# Single changes in an antibody Fv against a DUF3349 protein

The target is a DUF3349 domain-containing protein from Pseudomonadota, or possibly one domain of it: MSDSSAGHRLAAIALLQVFPSRQHVPWLTDRLDPELEKPFIGYQAAMALLQAVRSLPSADCELLKSEIARAHELASRNPHDPPRIAALEYALQELKVKCG

The starting binder is an antibody Fv: VH: EVQLQQSGPELVQPGASVKISCKTSGYFASISVVHWVKQSHGKSLEWIGGIVPSNGLTSYKQSFKDKATLTVDKSSSTAYMELNSLTSEDSAVYYCATDALAYWGQGTLVTVSA VL: DILLTQSPAILSVSPGERVSFSCRASQSVRSYLHWFQQRINGSPRLLIEYASNLQSGIPSRFSGSGSGTDFTLTINSVESEDIADYYCQQDRSSPYTFGSGTKLEIK

Predicted starting complex, target first:
């Protein structure tokens, strides 16, 4: 829900960190756009993407590959936020192991 | 700012394979994804897939999964696309692009003759 | 797959005229819609990213607007160097897709 308050978005991200959902992966990826989200919320969304890599089934690998690569491209629009970029790079490493 | 130099044109027979190179002027670690795009005979552009240079992770448009293979060579800062089992429908210009399609190579013409 | 429909296929205008290019998506791409120019024998050139953000080095006569499913590229006062094909492209959802293009001709 891109038009909801920052508190609502952060609460949704916290839920997705515990209960990942394939249908919300594109929404999480959008949070990595530095024009849409502040660094803290973007970082939490990156951590939710990492949890999605760890827990979603291999049937979701193509979605995860495309969306996390997209997230990395979005985050790179602001290279001055290393923690967010680093979280995505870690997610890409785990994704390579899981999905080849 | 990033320059992409692609390999030259290819004239090949049906059933053959071709491997197109895309050499980048920059350090691969600064590139998130190398994308590949097909353009048939002055028609619209079609995304083929992308590869993450740092670890080789690939994603493909479904119709290209059995046609194209994307690889990278980090030591030469070069991305590759191999097209297999060529038919006349594969005749096109192929581009590599980076930075969310902000920087494009010059294109590689592939012609598959009967 | 998200279909991008560009209309019209050909625009023929005189120098100095205002021209608008339409792109409609089959489902929402939010603001993840980008515009490219391709001159004859050239590679695509990014003009507008994220619906409305003008790329560095692109003349200010170019602008973009829209969100969701309906997008417009506008050239405020067409110049002869603007003769090209124009494409919209979305990267909201894989596979990324391009519109069929609009050819700009100058009378």
């Amino acid at each position: 829900m891109s038009d909801s308050s920052a508190g609502h978005r952060l609460a949704a991200i916290a839920l997705l960190q515990v209960f990942p959902s394939r249908q919300h992966v594109p929404w999480l990826t959008d949070r990595l756009d530095p024009e849409l989200e502040k660094p803290f919320i973007g970082y939490q969304a990156a951590m939710a993407l990492l949890q999605a890599v760890r827990s979603l089934p291999s049937a979701d690998c193509e979605l995860l590959k495309s969306e996390i690569a997209r997230a990395h491209e979005l985050a790179s629009r602001n290279p001055h936020d290393p923690p967010r970029i680093a979280a995505l790079e870690y997610a890409l490493q785990e994704l390579k192991v899981k999905c080849g | 700012e990033v320059q992409l130099q692609q390999s030259g044109p290819e004239l090949v027979q049906p059933g053959a394979s071709v491997k197109i190179s895309c050499k980048t002027s920059g350090y691969f670690a600064s590139i998130s994804v190398v994308h590949w795009v097909k353009q048939s005979h002055g028609k619209s552009l079609e995304w083929i897939g992308g590869i993450v240079p740092s670890n080789g992770l690939t994603s493909y448009k479904q119709s290209f999964k059995d046609k194209a293979t994307l690889t990278v060579d980090k030591s030469s800062s070069t991305a590759y696309m191999e097209l297999n089992s060529l038919t006349s429908e594969d005749s096109a210009v192929y581009y590599c692009a980076t930075d969310a399609l902000a920087y494009w190579g010059q294109g590689t013409l592939v012609t598959v003759s009967a | 797959d998200i279909l991008l429909t560009q209309s019209p296929a050909i625009l023929s205008v005189s120098p100095g005229e205002r021209v608008s290019f339409s792109c409609r998506a089959s489902q929402s791409v939010r603001s993840y819609l980008h515009w490219f120019q391709q001159r004859i024998n050239g590679s695509p050139r990014l003009l507008i990213e994220y619906a409305s953000n003008l790329q560095s080095g692109i003349p200010s006569r170019f602008s973009g607007s829209g969100s969701g499913t309906d997008f417009t590229l506008t050239i405020n006062s067409v110049e002869s160097e603007d003769i090209a094909d124009y494409y919209c492209q979305q990267d909201r959802s894989s596979p990324y897709t391009f519109g069929s293009g609009t050819k700009l001709e100058i009378k």

The site is mostly helical and rich in charge. VH lies across target residues Glu62 to Ser76 and a second helical stretch around Leu92 and Lys96. VL meets Arg70, Leu74 and Arg77, and reaches the acidic pair Asp30 and Asp33. Binder residues always carry a VH or VL label here, and unlabelled residues belong to the target. Numbering is sequential along each chain and follows no antibody scheme.

Nothing was measured in a lab: the structures are predictions, and each effect is judged from a computed score. Each variant makes one change to the reference, meaning the best design so far.

## VH S59D

VH Ser59, in CDR-H2, rests against Lys65 and Ser66. With aspartate here the variant ranks far lower, and the starting design remains the reference. No reliable pose emerges, so there are no new contacts to inspect. Lys65 might look like a partner for an acid, but Glu62 is also nearby, and stripping water from a carboxylate may cost more than any pairing returns.

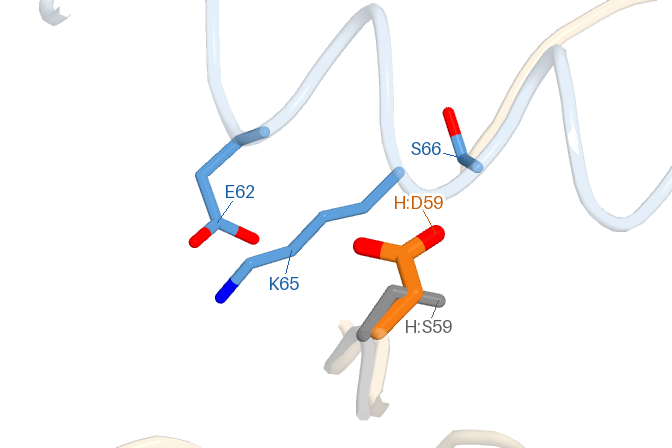
VH S59D overlaid on the reference pose, with the old side chain in gray, the new one in orange, and target Glu62, Lys65 and Ser66 in blue. Each close-up shows one of several predicted models, with close polar atoms joined by dashes; the description keeps to bonds found in a majority of the models.

## VL R30S

VL Arg30, in CDR-L1, forms a salt bridge with Asp30 and a hydrogen bond to Ser2, while sitting near the like charge of Arg31. Serine is predicted to impair binding severely and is not kept. The Fv can no longer be placed with confidence. Presumably the attraction to Asp30 outweighs any repulsion from Arg31, and a short, uncharged side chain cannot replace it.

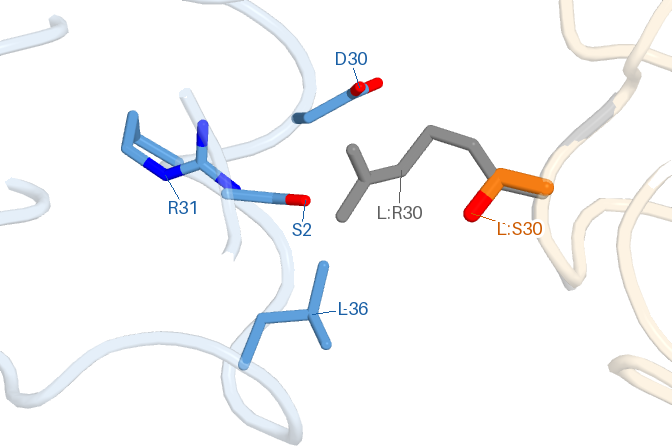
VL R30S overlaid on the reference pose, beside target Ser2, Asp30, Arg31 and Leu36.

## VL D91T

VL Asp91, in CDR-L3, only grazes Arg70. The change to threonine is predicted to be beneficial, and this variant becomes the reference. VL Thr91 makes just as little contact, while elsewhere VH Ala100 gains packing against Glu73 and VH Val52 loses it with Leu92. The local contacts do not explain the gain, which may come indirectly from how the loops settle.

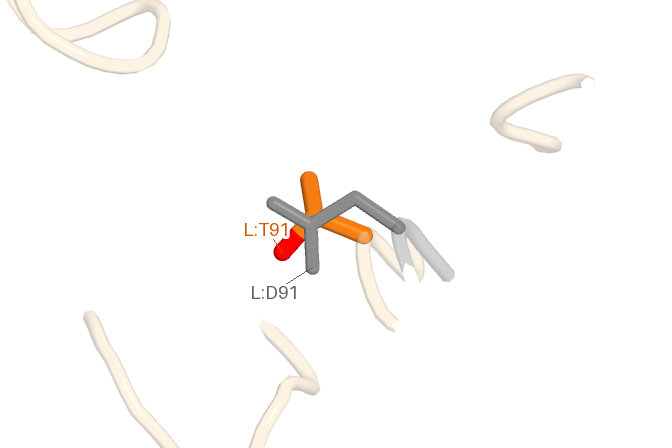
VL D91T, with no target residue close enough to be drawn.

## VL R30S, repeated

With VL Thr91 in place, VL Arg30 pairs with both Asp3 and Asp30, still close to Arg31. The serine variant again ranks far lower and is dropped. As before, it has no dependable pose. The same result in two backgrounds strengthens the inference that this acidic patch needs a positive partner.

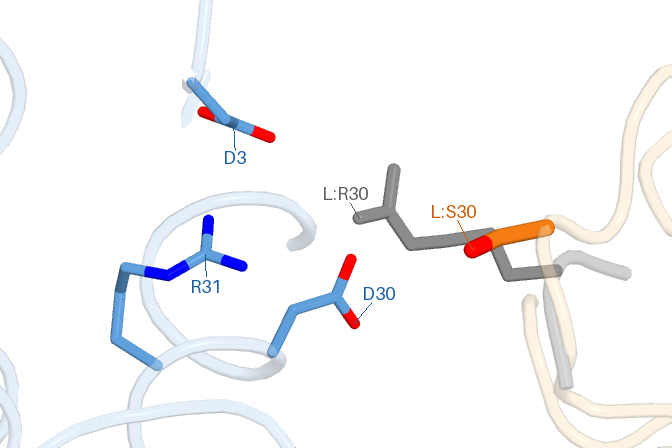
VL R30S near target Asp3, Asp30 and Arg31.

## VL Y96M

VL Tyr96, in CDR-L3, lies against Arg70. Methionine is markedly inferior by the score, so tyrosine stays. VL Met96 finds no stable target contact, and the pose shifts: VH Ser32 and VH Ala100 lose hydrogen bonds to Glu73, and VH Ser59 leaves Ser66. An aromatic ring offers arginine a broad, rigid surface, and this one probably helps hold the whole Fv in register.

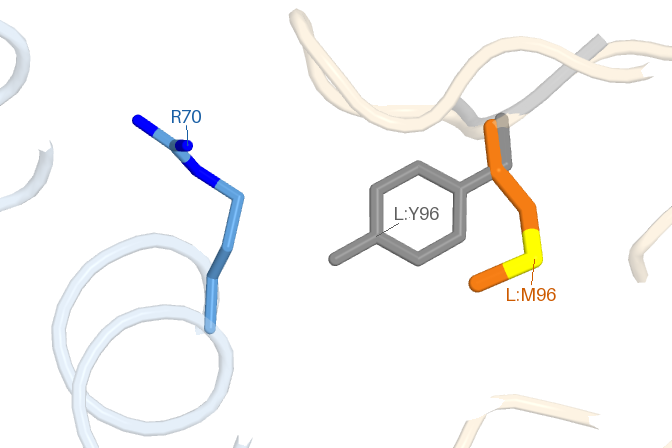
VL Y96M beside target Arg70.

## VL Y50L

In CDR-L2, VL Tyr50 covers Leu74 and Arg77. Leucine is predicted to be strongly deleterious and is not carried forward. The resulting complex is too uncertain to read. Leucine keeps the hydrophobic character, so the loss may reflect tyrosine's longer reach or its flat ring, which suits both a leucine and an arginine.

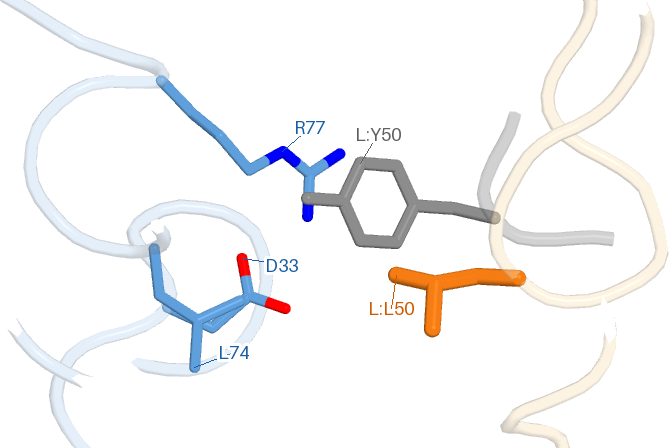
VL Y50L overlaid on the reference pose, with target Asp33, Leu74 and Arg77.

## VH N55A

VH Asn55, in CDR-H2, hydrogen bonds to the backbone of Leu92, and its own backbone bonds to Lys96. Alanine is predicted to improve binding, giving a new reference. Its methyl group sits against Leu92, and the backbone of VH Gly56 now takes the bond to Lys96. A small nonpolar contact seems to serve this leucine better than an amide that must shed water to make its bond.

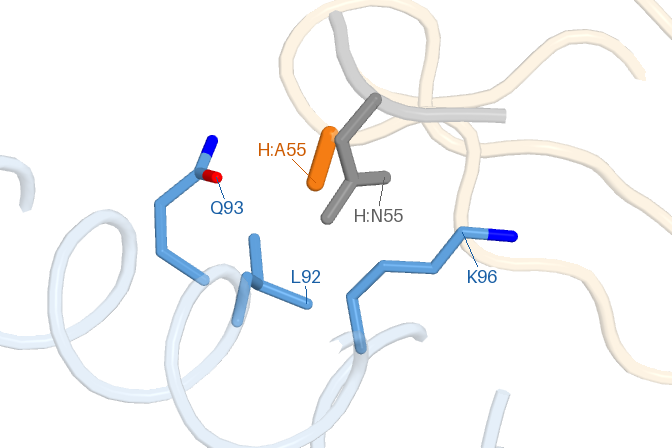
VH N55A with target Leu92, Gln93 and Lys96.

## VH A55F

VH Ala55 touches only Leu92, and phenylalanine offers much more surface. The variant ranks lower, and alanine is retained. The ring reaches Glu89, Leu92 and Gln93, but neighbouring VH Ser54 loses its hydrogen bond to Glu89. The extra bulk probably crowds the polar residues around the leucine, so a broader contact need not be a better one.

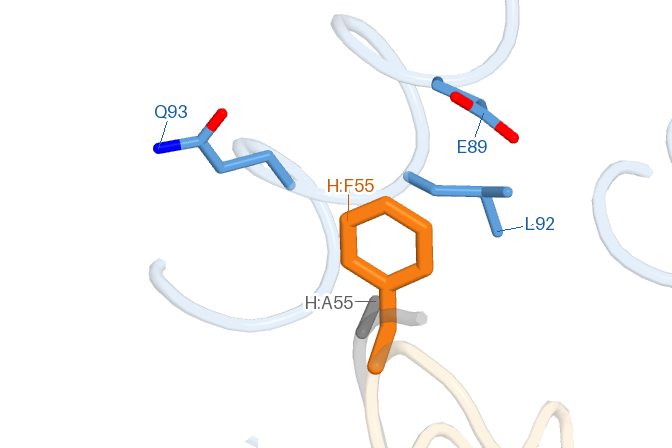
VH A55F with target Glu89, Leu92 and Gln93.

## VL Y32H

VL Tyr32, in CDR-L1, hydrogen bonds to Asp33 and leans on both Asp33 and Leu74. Histidine ranks far lower, leaving the reference unchanged. The smaller ring only brushes those two residues, and across the interface VH Ala55 loses contact with Leu92. Although histidine is aromatic and can donate a hydrogen bond, it appears too short to do tyrosine's job here.

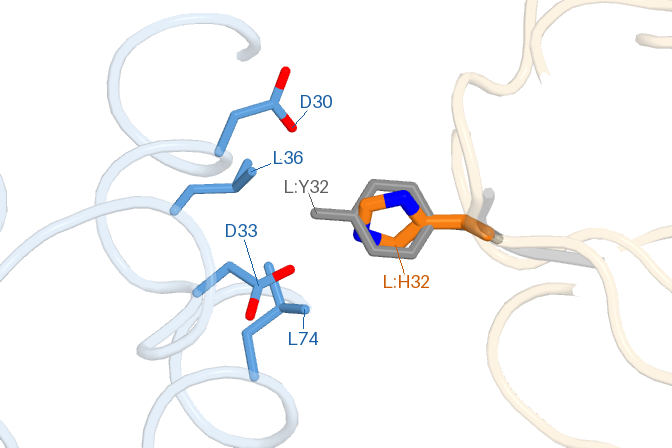
VL Y32H among target Asp30, Asp33, Leu36 and Leu74.

## VH S32E

VH Ser32, in CDR-H1, hydrogen bonds to His72 and the backbone of Glu73, and nestles against Glu73. Glutamate is predicted to impair binding greatly and is discarded. The prediction settles on no convincing arrangement. A longer, negative side chain beside Glu73 would plausibly bring both crowding and repulsion.

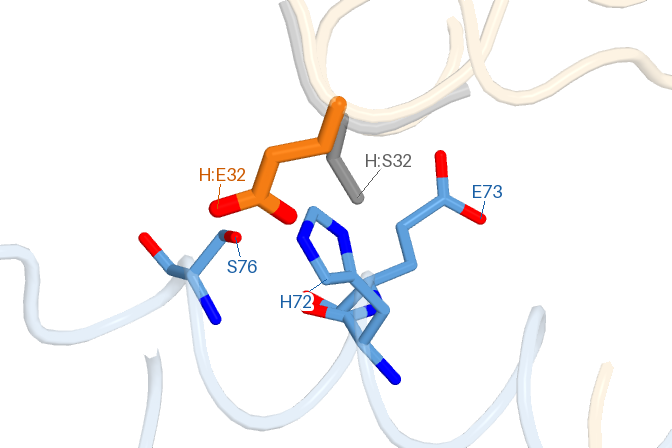
VH S32E overlaid on the reference pose, with target His72, Glu73 and Ser76.

## VH L57M

VH Leu57, in CDR-H2, sits among Lys65, Leu92, Leu95 and Lys96, where leucines and lysine stems offer a nonpolar surface. Methionine is predicted to be neutral, and the reference stands. It keeps Lys65, Leu92 and Leu95 and trades Lys96 for Ala69, apparently an even exchange of packing.

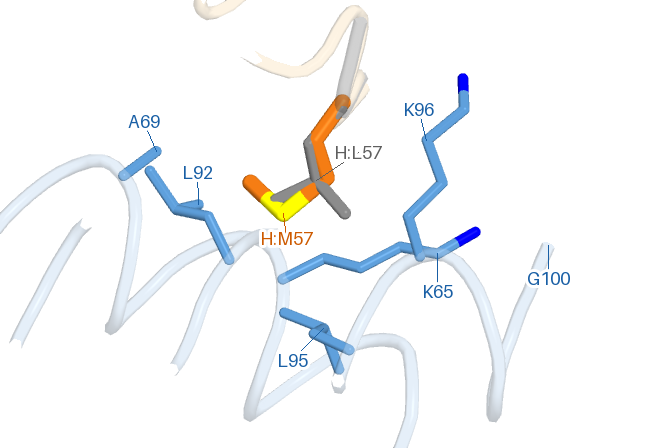
VH L57M with target Lys65, Ala69, Leu92, Leu95 and Lys96.

## VH S59K

In the current reference, VH Ser59 contacts Ser66 alone. By the score, lysine is far inferior, and serine stays. The variant has no trustworthy pose. Since aspartate also fares badly, the sign of the charge is unlikely to be the whole problem. This close approach to the helix more probably needs something small and uncharged.

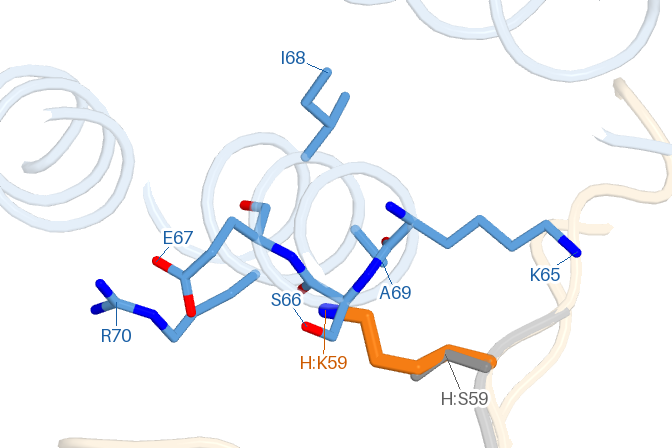
VH S59K overlaid on the reference pose, along target Lys65 to Arg70.

## VH S32P

Proline at VH Ser32 removes the hydroxyl from a residue that bonds to His72 and the Glu73 backbone, and it constrains the loop. The variant ranks about level with the reference and is not adopted. VH Pro32 bonds to His72 through its backbone and fits against His72, Glu73 and Ser76. Set beside the glutamate result, this suggests that being compact and uncharged matters more than having the hydroxyl.

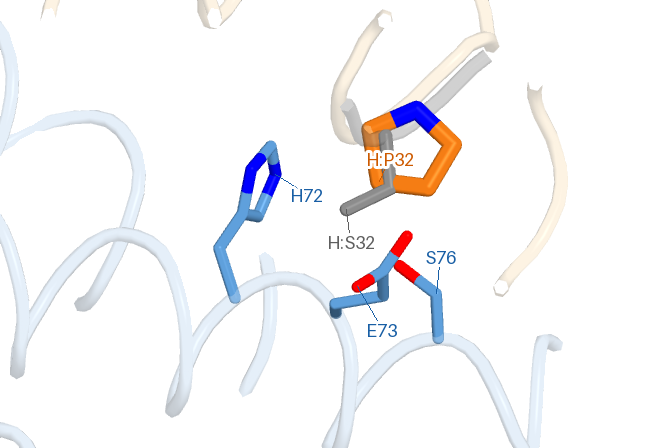
VH S32P with target His72, Glu73 and Ser76.

## VH L57V

Valine shortens VH Leu57, which contacts Lys65, Leu92, Leu95 and Lys96. This variant is superior by the score and becomes the reference. VH Val57 gives up Leu95 and keeps the others, so added contact cannot explain the gain. A compact, beta-branched side chain may fit with less strain or steady the loop better than leucine or methionine.

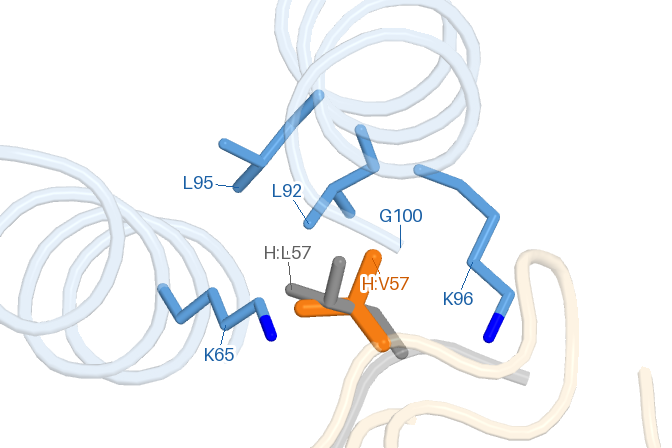
VH L57V with target Lys65, Leu92, Leu95 and Lys96.

## VH A100S

VH Ala100, in CDR-H3, touches Glu73 and hydrogen bonds to it through the backbone. The predicted effect of serine is neutral, so alanine is kept. The backbone bond survives, the packing is lost, and the hydroxyl adds no bond to the target. The main chain seems to do the useful work here.

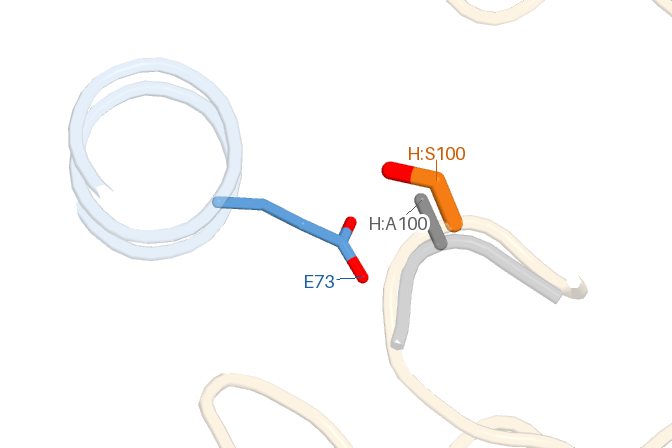
VH A100S beside target Glu73.

## VL D91T, VH N55A and VH L57V together

The best design of the run carries these three changes: VH: EVQLQQSGPELVQPGASVKISCKTSGYFASISVVHWVKQSHGKSLEWIGGIVPSAGVTSYKQSFKDKATLTVDKSSSTAYMELNSLTSEDSAVYYCATDALAYWGQGTLVTVSA VL: DILLTQSPAILSVSPGERVSFSCRASQSVRSYLHWFQQRINGSPRLLIEYASNLQSGIPSRFSGSGSGTDFTLTINSVESEDIADYYCQQTRSSPYTFGSGTKLEIK

It ranks far higher than the starting Fv, and its interface is predicted with confidence.

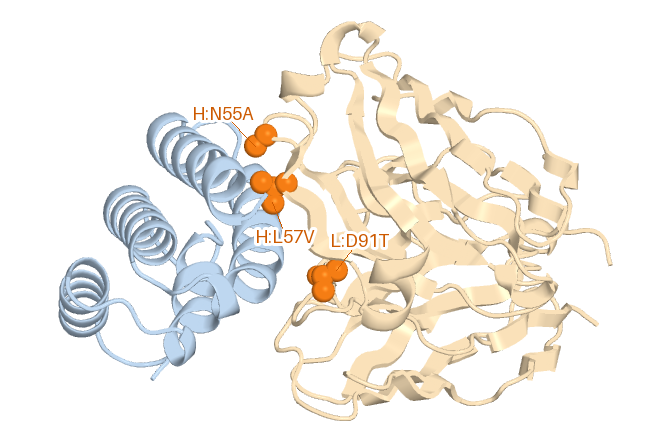
The whole final complex, with the target in pale blue, the binder in pale orange, and the side chains from VL D91T, VH N55A and VH L57V as orange spheres.

## What this target wants from a binder

On the VL side, the predictions favor long, charged or aromatic side chains. VL Arg30 pairs with Asp30, VL Tyr32 spans Asp33 and Leu74, and VL Tyr50 and VL Tyr96 lie against Arg77 and Arg70, respectively. Every replacement tried at these positions ranks far lower. At VL 91, which hardly meets the target, threonine is favored over aspartate.

On the VH side, they favor compact, uncharged residues close to the helices: alanine at VH 55 and valine at VH 57 around Leu92, serine at VH 59 against Ser66, and serine or proline at VH 32 by His72. Glu73 is held by VH His35 and the backbone of VH 100, where alanine and serine both serve. VH His35 was never varied, nor were the salt bridges from VL Arg92 to Asp30 and from VH Lys65 to Glu62, so their importance is untested.

The predictions argue against removing the VL 30 arginine, exchanging the contact tyrosines for smaller or nonaromatic residues, placing either charge at VH 59 or an acid at VH 32, and filling VH 55 with a large ring.